Editing a minibinder against a DUF1893 protein

The target is a DUF1893 domain-containing protein from the DPANN group, possibly a single domain of it. The site comprises its N-terminal helix and neighbouring strands and loops, with hydrophobic side chains flanked by acidic ones. Every structure and binding effect here is a computed estimate, not a measurement.

Target sequence: MIFSKYSLVLVNEDKVVFQSSLSGLRPLVECVKTNAGGNCILYDKVIGLAAARIIVHSGLISKVVTPLASYPAKKLLEEDGITVEADEVVEKILNKDKTAPCPMEVKALEMDNEQFFKFMIGKFGG

Starting binder, 94 residues: NEEEDEAGLSPELREILEDLVKLRVQGKTDEFKAEAKKLAGSKYGKEAKKFAKSMIKKNKKKAAKLKKAGKSRAYANALMAYDFYSKLYKIMNQ

In silico complex, binder last:
């Protein structure tokens, strides 16, 4: 059996408290809306500035583990005291065709953490 | 390792467990519960319960070892396995 096919996992005190296999930012938004407390470890496939703004706004997470992060994301997280464990750190998160930045990364540059979170809540019908 | 543990399963039970993992990962909670209860009542029910209980213990120990070794992603994978078998075992015994 294969147990590594998740896009996102949230761990609290050695227990899985949230998981998703869905892509995009919707799982992360749902994750932080439905969980409380602090000092959770987030496992996510990709951490760009958009994800980092949601993570910091949540106050839920003390450590992030990911194969891929962007430098702006890592900086924002670490400035908030969040530990970042990334295999690779890149200048920007690109779309799947690698032709342009992900649209949500562009939006994240235009907003602060609270503005971006409210924008994402509105986007997902929240 | 998981391949050695799984080698002792009947082939039909292995296939049923693989389908249950897919249902859990896809978030199909009602289908997962229904298929887990069906498994518990089948001729494979005793074998499945024994295997799940063994895998709960193994994955808890594996997660602890991986955490101590600083292998963060392997740790998360072991926790996902621990969570799956724990929930399966609980439902099968309801």
């Amino acid at each position: 059996m294969i147990f590594s096919k998740y896009s996102l996992v949230l761990v609290n005190e050695d227990k899985v408290v949230f998981q998703s296999s869905l892509s995009g930012l919707r799982p992360l938004v749902e994750c932080v809306k439905t969980n409380a407390g602090g000092n959770c470890i987030l496992y996510d496939k990709v951490i760009g500035l958009a994800a980092a703004r949601i993570i910091v706004h949540s106050g839920l997470i003390s450590k992030v583990v990911t194969p891929l992060a962007s430098y702006p994301a890592k900086k924002l997280l670490e400035e908030d005291g969040i530990t970042v464990e990334a295999d690779e750190v890149v200048e920007k998160i690109l779309n799947k065709d690698k032709t342009a930045p992900c649209p949500m990364e562009v939006k994240a540059l235009e907003m602060d953490n609270e503005q971006f979170f409210k924008f994402m809540i509105g986007k997902f019908g929240g | 390792n998981e391949e050695e543990d799984e080698a002792g399963l009947s082939p039909e039970l292995r296939e049923i467990l693989e389908d249950l993992v897919k249902l859990r990962v896809q978030g199909k909670t009602d289908e997962f519960k229904a298929e887990a209860k069906k498994l518990a009542g089948s001729k494979y029910g005793k074998e499945a319960k024994k295997f799940a209980k063994s895998m709960i213990k193994k994955n808890k120990k594996k997660a602890a070892k991986l955490k101590k070794a600083g292998k963060s992603r392997a740790y998360a994978n072991a926790l996902m396995a621990y969570d799956f078998y724990s929930k399966l075992y609980k439902i099968m015994n309801q």

All edits are to the binder, and each trial is made from, and compared with, the best design so far.

1. Binder Glu2 and Phe84 rest on target Phe3, and binder Leu17 on target Met1. Is the combination E2K, L17I and F84L harmful or helpful? Prediction: harmful, apparently. None of the new residues holds a steady contact, and binder Glu6 and Val21 also let go of Met1. Looser packing around the target's N-terminus may be the cause.

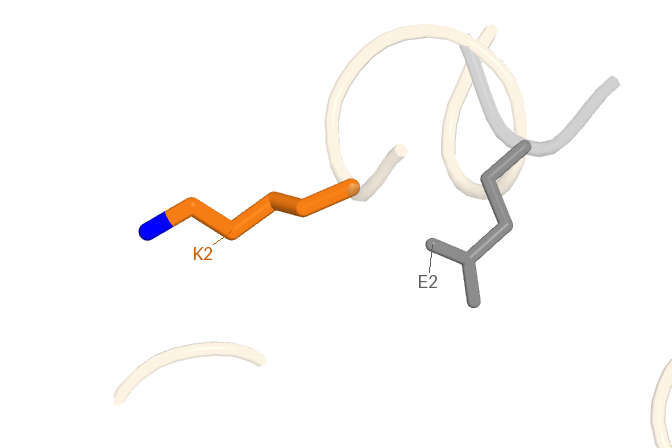
E2K, with the old binder laid onto the new pose and no target residue in range; close-ups show old side chains gray, new ones orange and target residues blue. The close-ups each come from a single predicted structure, whose polar contacts are dashed; the description keeps to bonds found in a majority of the models.

2. Binder Gly45 has no steady contact, while Arg73 forms a salt bridge with target Asp87. What do G45A and R73M do to binding? Prediction: decline, and a steep one. No reliable complex emerges. Methionine cannot keep the salt bridge, and alanine might strain the binder's fourth helix, but the effects cannot be separated.

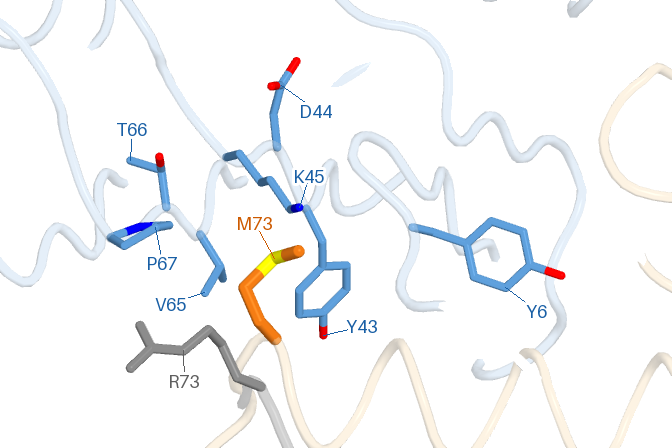
R73M among target residues including Tyr43, Asp44 and Val65.

3. Binder Arg24 makes a backbone hydrogen bond with target Gln19, and Leu79 lies against target Val11 and Asp14. Do R24D and L79Y improve binding? Prediction: no, it is far worse, with no trustworthy placement. Tyrosine may be too bulky for leucine's spot, though the charge reversal is not ruled out.

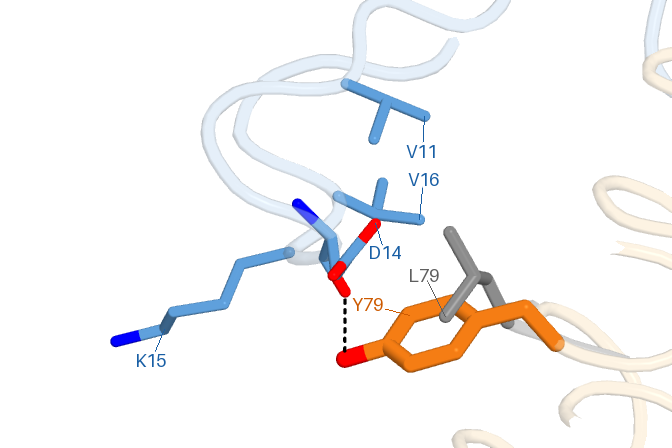
L79Y beside target Val11, Asp14, Lys15 and Val16.

4. Binder Val21 touches target Met1 and Phe3, Gln26 grazes target Ser21, and Ala76 meets target Tyr43. How would the binder fare with V21F, Q26D and A76L? Prediction: likely on par. Phe21 additionally reaches target Ile2 and Tyr6, and Leu76 adds target Val65, but binder Glu6 and Leu17 lose Met1. Gains and losses may cancel.

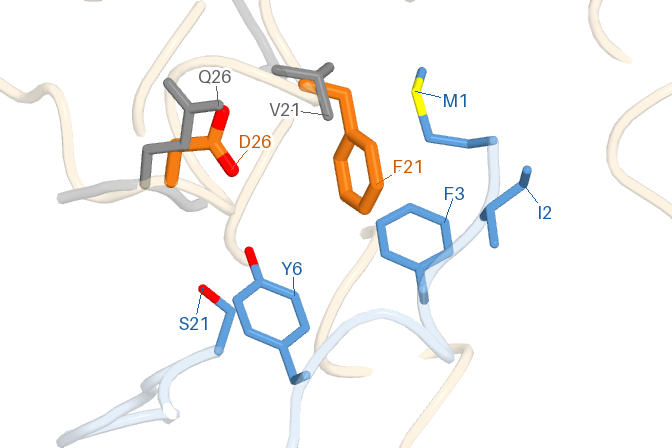
V21F and Q26D with target Met1, Ile2, Phe3, Tyr6 and Ser21.

5. In the binder's fifth helix, Ala76 meets target Tyr43, Asn77 touches target Ser4 and hydrogen-bonds to Tyr6, and Met80 covers target Tyr6, Val9, Val16 and Gln19. How do A76L, N77G and M80L rate? Prediction: beneficial, most likely. Leu76 adds target Val9, Leu80 trades Gln19 for Phe3, and binder Leu79 gains Val16. Fuller hydrophobic packing plausibly outweighs the contacts lost with Asn77, though no single edit can be credited. All three carry forward.

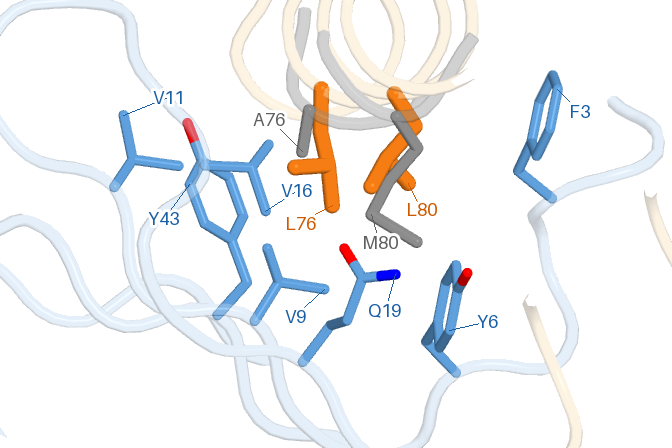
M80L and A76L against target residues including Phe3, Tyr6, Val9, Val16 and Tyr43.

6. Binder Gln26, in the second helix, only brushes target Ser21. What happens to affinity with Q26D alone? Prediction: it holds steady. Aspartate makes the same faint contact, so its charge probably matters little at this edge.

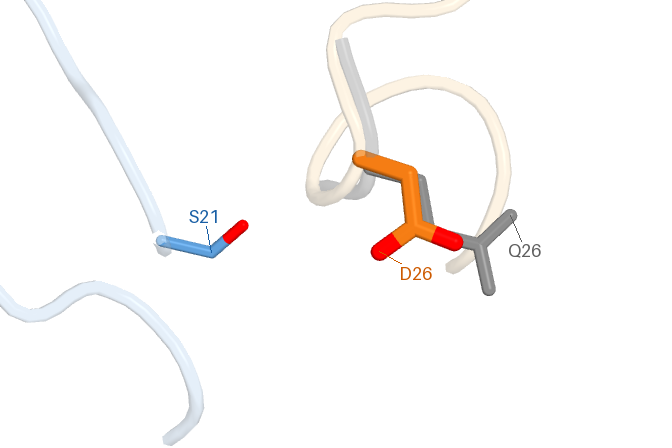
Q26D near target Ser21.

7. Binder Arg24 now just skims target Tyr6 and Gln19, and Leu66 has no steady contact. Are R24D and L66A harmful or helpful? Prediction: neither, apparently. Asp24 hydrogen-bonds to Tyr6 and makes a backbone bond with Gln19. However, binder Leu76 loses target Val9 and Leu79 loses target Val16, perhaps offsetting the new bonds.

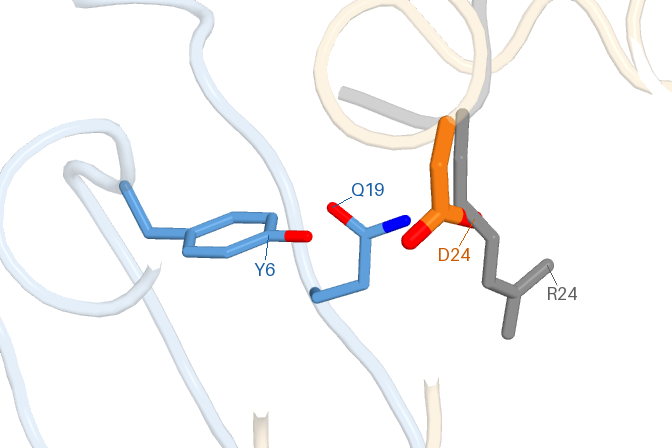
R24D with target Tyr6 and Gln19.

8. Binder Tyr75 hydrogen-bonds to target Asp14, and Leu76 sits on target Val9 and Tyr43. Which word describes binding after Y75S and L76E? Prediction: decline, a large one. The binder finds no dependable position. Serine is probably too short to reach Asp14, and glutamate would bring charge onto a hydrophobic patch; either could be responsible.

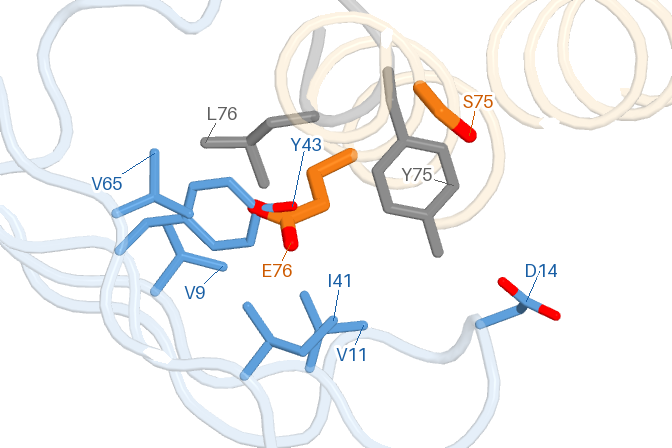
L76E and Y75S, laid onto the earlier pose, near target Val9, Asp14 and Tyr43.

9. Binder Glu6 now has no steady contact, Gln26 grazes target Ser21, and Arg73 pairs with target Asp87. Do E6L, Q26D and R73M improve binding? Prediction: no, it stays about the same. Leu6 finds no partner, and Met73 only brushes target Tyr43 and Val65. The salt bridge seems dispensable here, which casts suspicion on G45A in trial 2, although that was a different background.

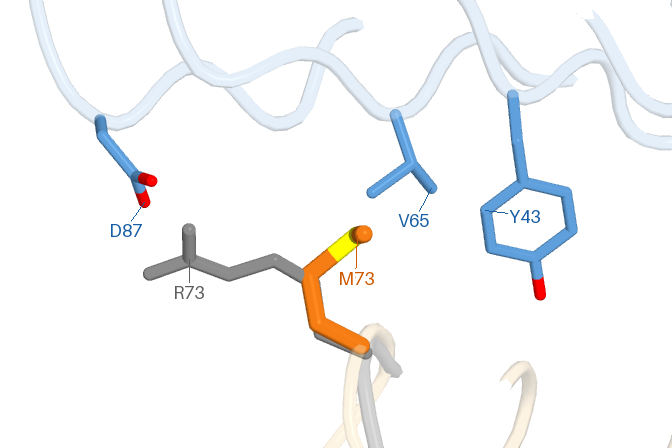
R73M with target Tyr43, Val65 and Asp87.

10. Binder Glu2 skims target Met1 and Ile2, Glu3 has no steady contact, and Leu80 covers target Phe3, Tyr6, Val9 and Val16. How would the binder fare with E2D, E3F and L80A? Prediction: likely on par. Ala80 keeps only target Phe3, but Asp2 hydrogen-bonds to the Met1 backbone and binder Val25 gains target Ile2 and Lys5. These additions may compensate for the smaller side chain.

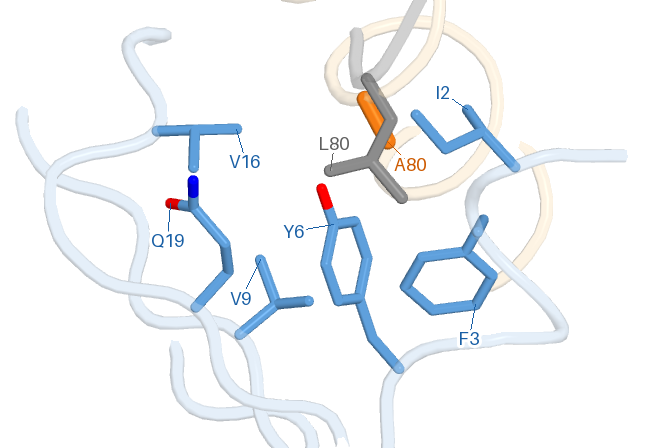
L80A with target Ile2, Phe3, Tyr6, Val9, Val16 and Gln19.

11. Binder Ile91, late in the fifth helix, makes no lasting target contact. How does I91L rate? Prediction: neutral, most likely. Leucine also stays off the target, as suits a conservative swap outside the interface, though binder Val25 picks up target Lys5.

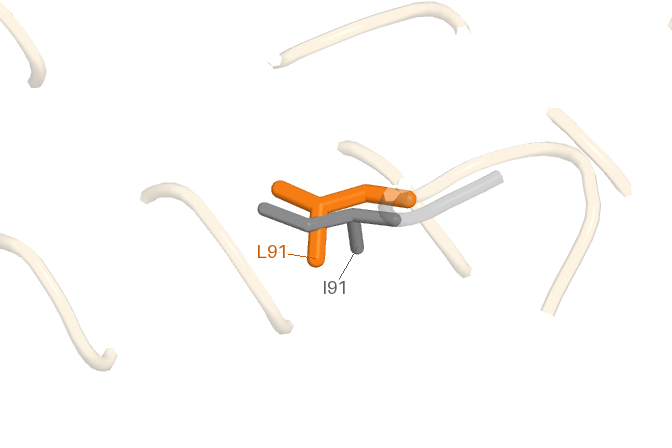
I91L, with no target residue near enough to draw.

12. Binder Val21 rests on target Phe3, and Arg73 pairs with target Asp87. What happens to affinity with V21Q and R73M? Prediction: it rises. The binder shifts, and Met73 nestles against target Ile2, Phe3 and Tyr43, while Gln21 merely grazes target Lys5. Binder Leu80, Ala81 and Phe84 leave Phe3, with Leu80 taking up Ile2. Flexible, nonpolar methionine suits this patch, but R73M brought no gain in its earlier combinations, so V21Q may enable the shift. Both edits are kept.

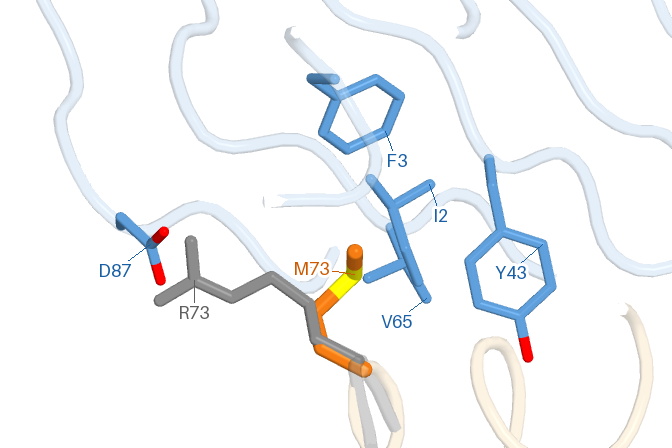
R73M with target Ile2, Phe3, Tyr43, Val65 and Asp87.

13. Binder Leu80 now covers target Ile2, Tyr6, Val9 and Val16. Is L80M harmful or helpful? Prediction: neither, apparently. Methionine keeps those contacts and adds target Gln19. The two similarly sized hydrophobic residues seem interchangeable here, so leucine stays.

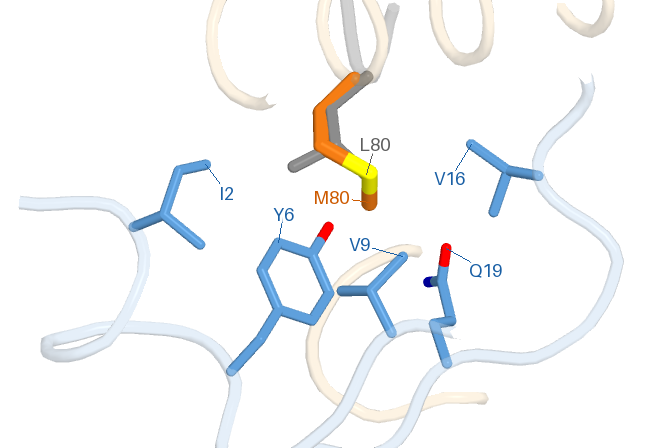
L80M with target Ile2, Tyr6, Val9, Val16 and Gln19.

14. Binder Arg24 again makes a backbone hydrogen bond with target Gln19. What does R24D alone do to binding? Prediction: improvement. Asp24 keeps the same bond, so the contacts do not explain the gain. A negative charge might sit better near target Lys5, but the edit gave no net benefit in trial 7, so context or its companion edit may matter. R24D carries forward.

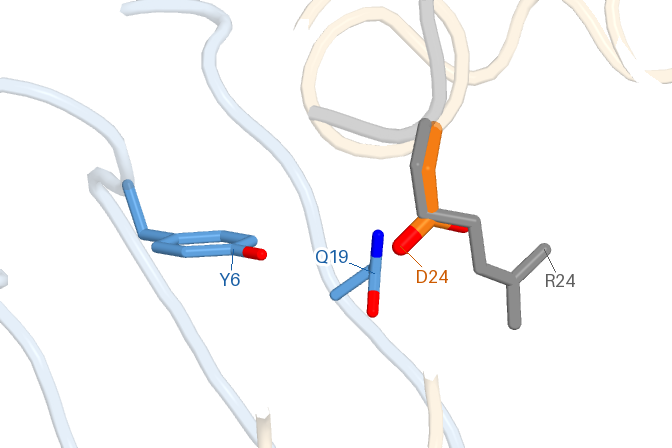
R24D beside target Tyr6 and Gln19.

15. Binder Leu79 lies across target Val11, Asp14 and Val16. Does L79E improve binding? Prediction: no, it binds worse. The binder settles differently, and Glu79 holds no steady contact. A carboxylate is probably unwelcome between two valines and beside another acid.

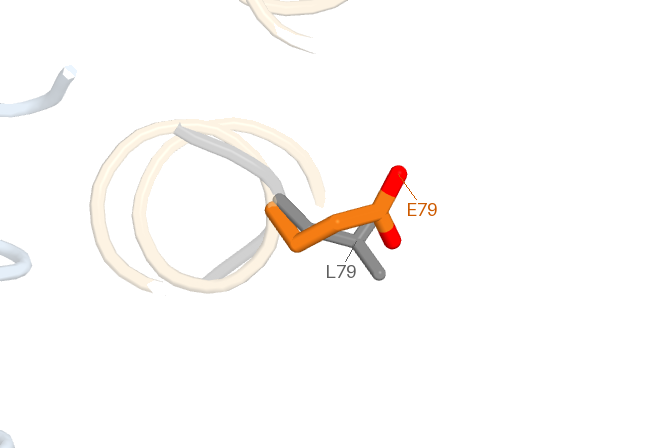
L79E, with the old binder laid onto the new pose and no target residue in range.

16. Binder Gln26 brushes target Ser21, and Leu79 touches target Val11, Asp14 and Val16. How would the binder fare with Q26K and L79F? Prediction: likely far worse, with no credible complex. Together with L79Y in trial 3, this suggests that an aromatic ring does not fit at position 79, although neither ring was tested alone.

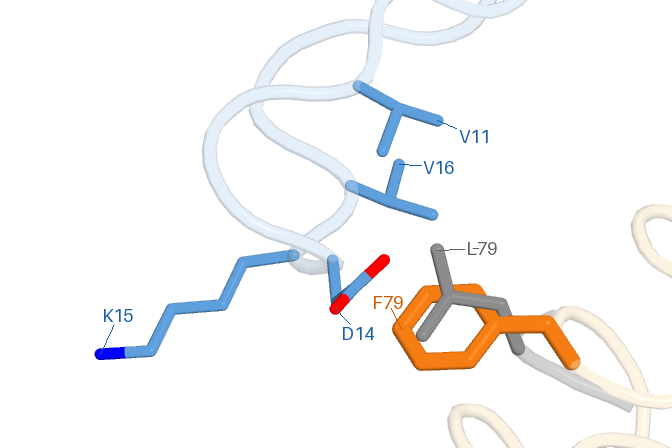
L79F beside target Val11, Asp14, Lys15 and Val16.

17. Binder Lys67 forms a salt bridge with target Asp14, Met73 touches target Ile2 and Phe3, and Leu76 touches target Ile2, Val9 and Tyr43. How do K67V, M73F and L76F rate? Prediction: very harmful, most likely. The binder's placement becomes uncertain. Valine cannot pair with Asp14, and two rigid rings may crowd the space around Ile2, but the blame cannot be divided.

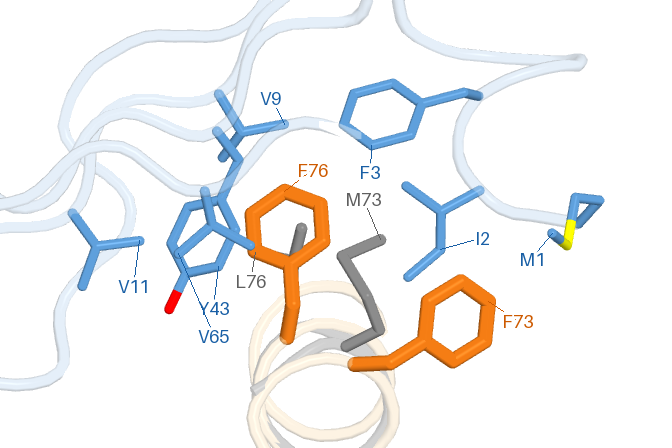
M73F and L76F, laid onto the earlier pose, near target Ile2, Phe3, Val9 and Tyr43.

18. Binder Gln26 grazes target Ser21, while Leu76 and Leu80 share target Ile2 and Val9, also reaching Tyr43 and Tyr6 respectively. What happens to affinity with Q26L, L76M and L80F? Prediction: it falls sharply, and no convincing complex forms. Phenylalanine may overfill a position that accepts leucine, methionine and alanine, though the other edits could contribute.

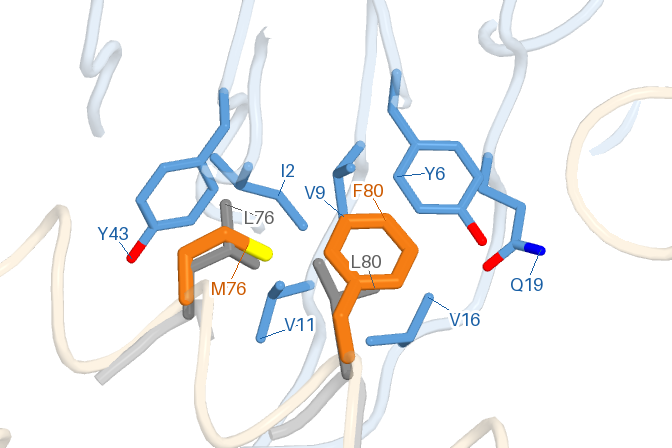
L80F and L76M among target residues including Ile2, Tyr6, Val9, Val16 and Tyr43.

The overall best is the design from trial 14, carrying V21Q, R24D, R73M, A76L, N77G and M80L. It is predicted to bind far better than the start, with a confidently modelled interface.

Final sequence: NEEEDEAGLSPELREILEDLQKLDVQGKTDEFKAEAKKLAGSKYGKEAKKFAKSMIKKNKKKAAKLKKAGKSMAYLGALLAYDFYSKLYKIMNQ

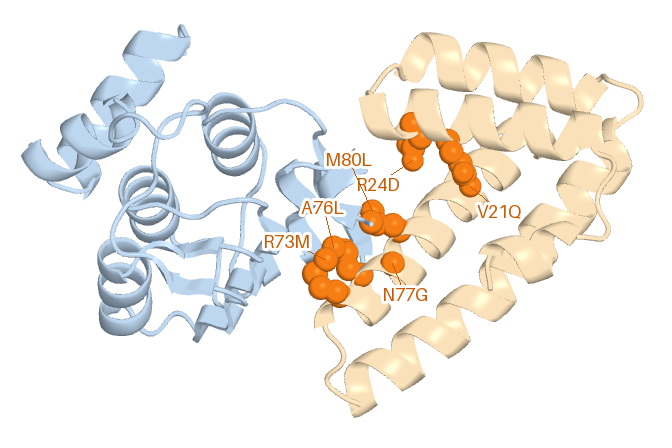
The final complex, with the target pale blue, the binder pale orange and side chains that differ from the start as orange spheres.

For this target, the predictions favor a row of nonpolar, non-aromatic side chains along the binder's fifth helix. Met73 covers target Ile2 and Phe3, Leu76 covers Ile2, Val9 and Tyr43, and Leu79 spans Val11, Asp14 and Val16. Leucine or methionine at binder position 80 fills the space over target Ile2, Tyr6, Val9 and Val16.

Around that core, the favored design holds target Asp14 with binder Lys67 and Tyr75, and target Glu85 with binder Ser72, though none was tested alone. From the second helix, binder Val25 rests on target Lys5 and Tyr6, and aspartate is preferred to arginine at position 24 in the final background. The salt bridge to target Asp87 appears optional.

The predictions argue against a negative charge at binder position 79. Less certainly, because these edits came in combinations, they disfavor glutamate at 76, aromatic rings at 73, 76, 79 and 80, and removal of the side chains that bond to target Asp14.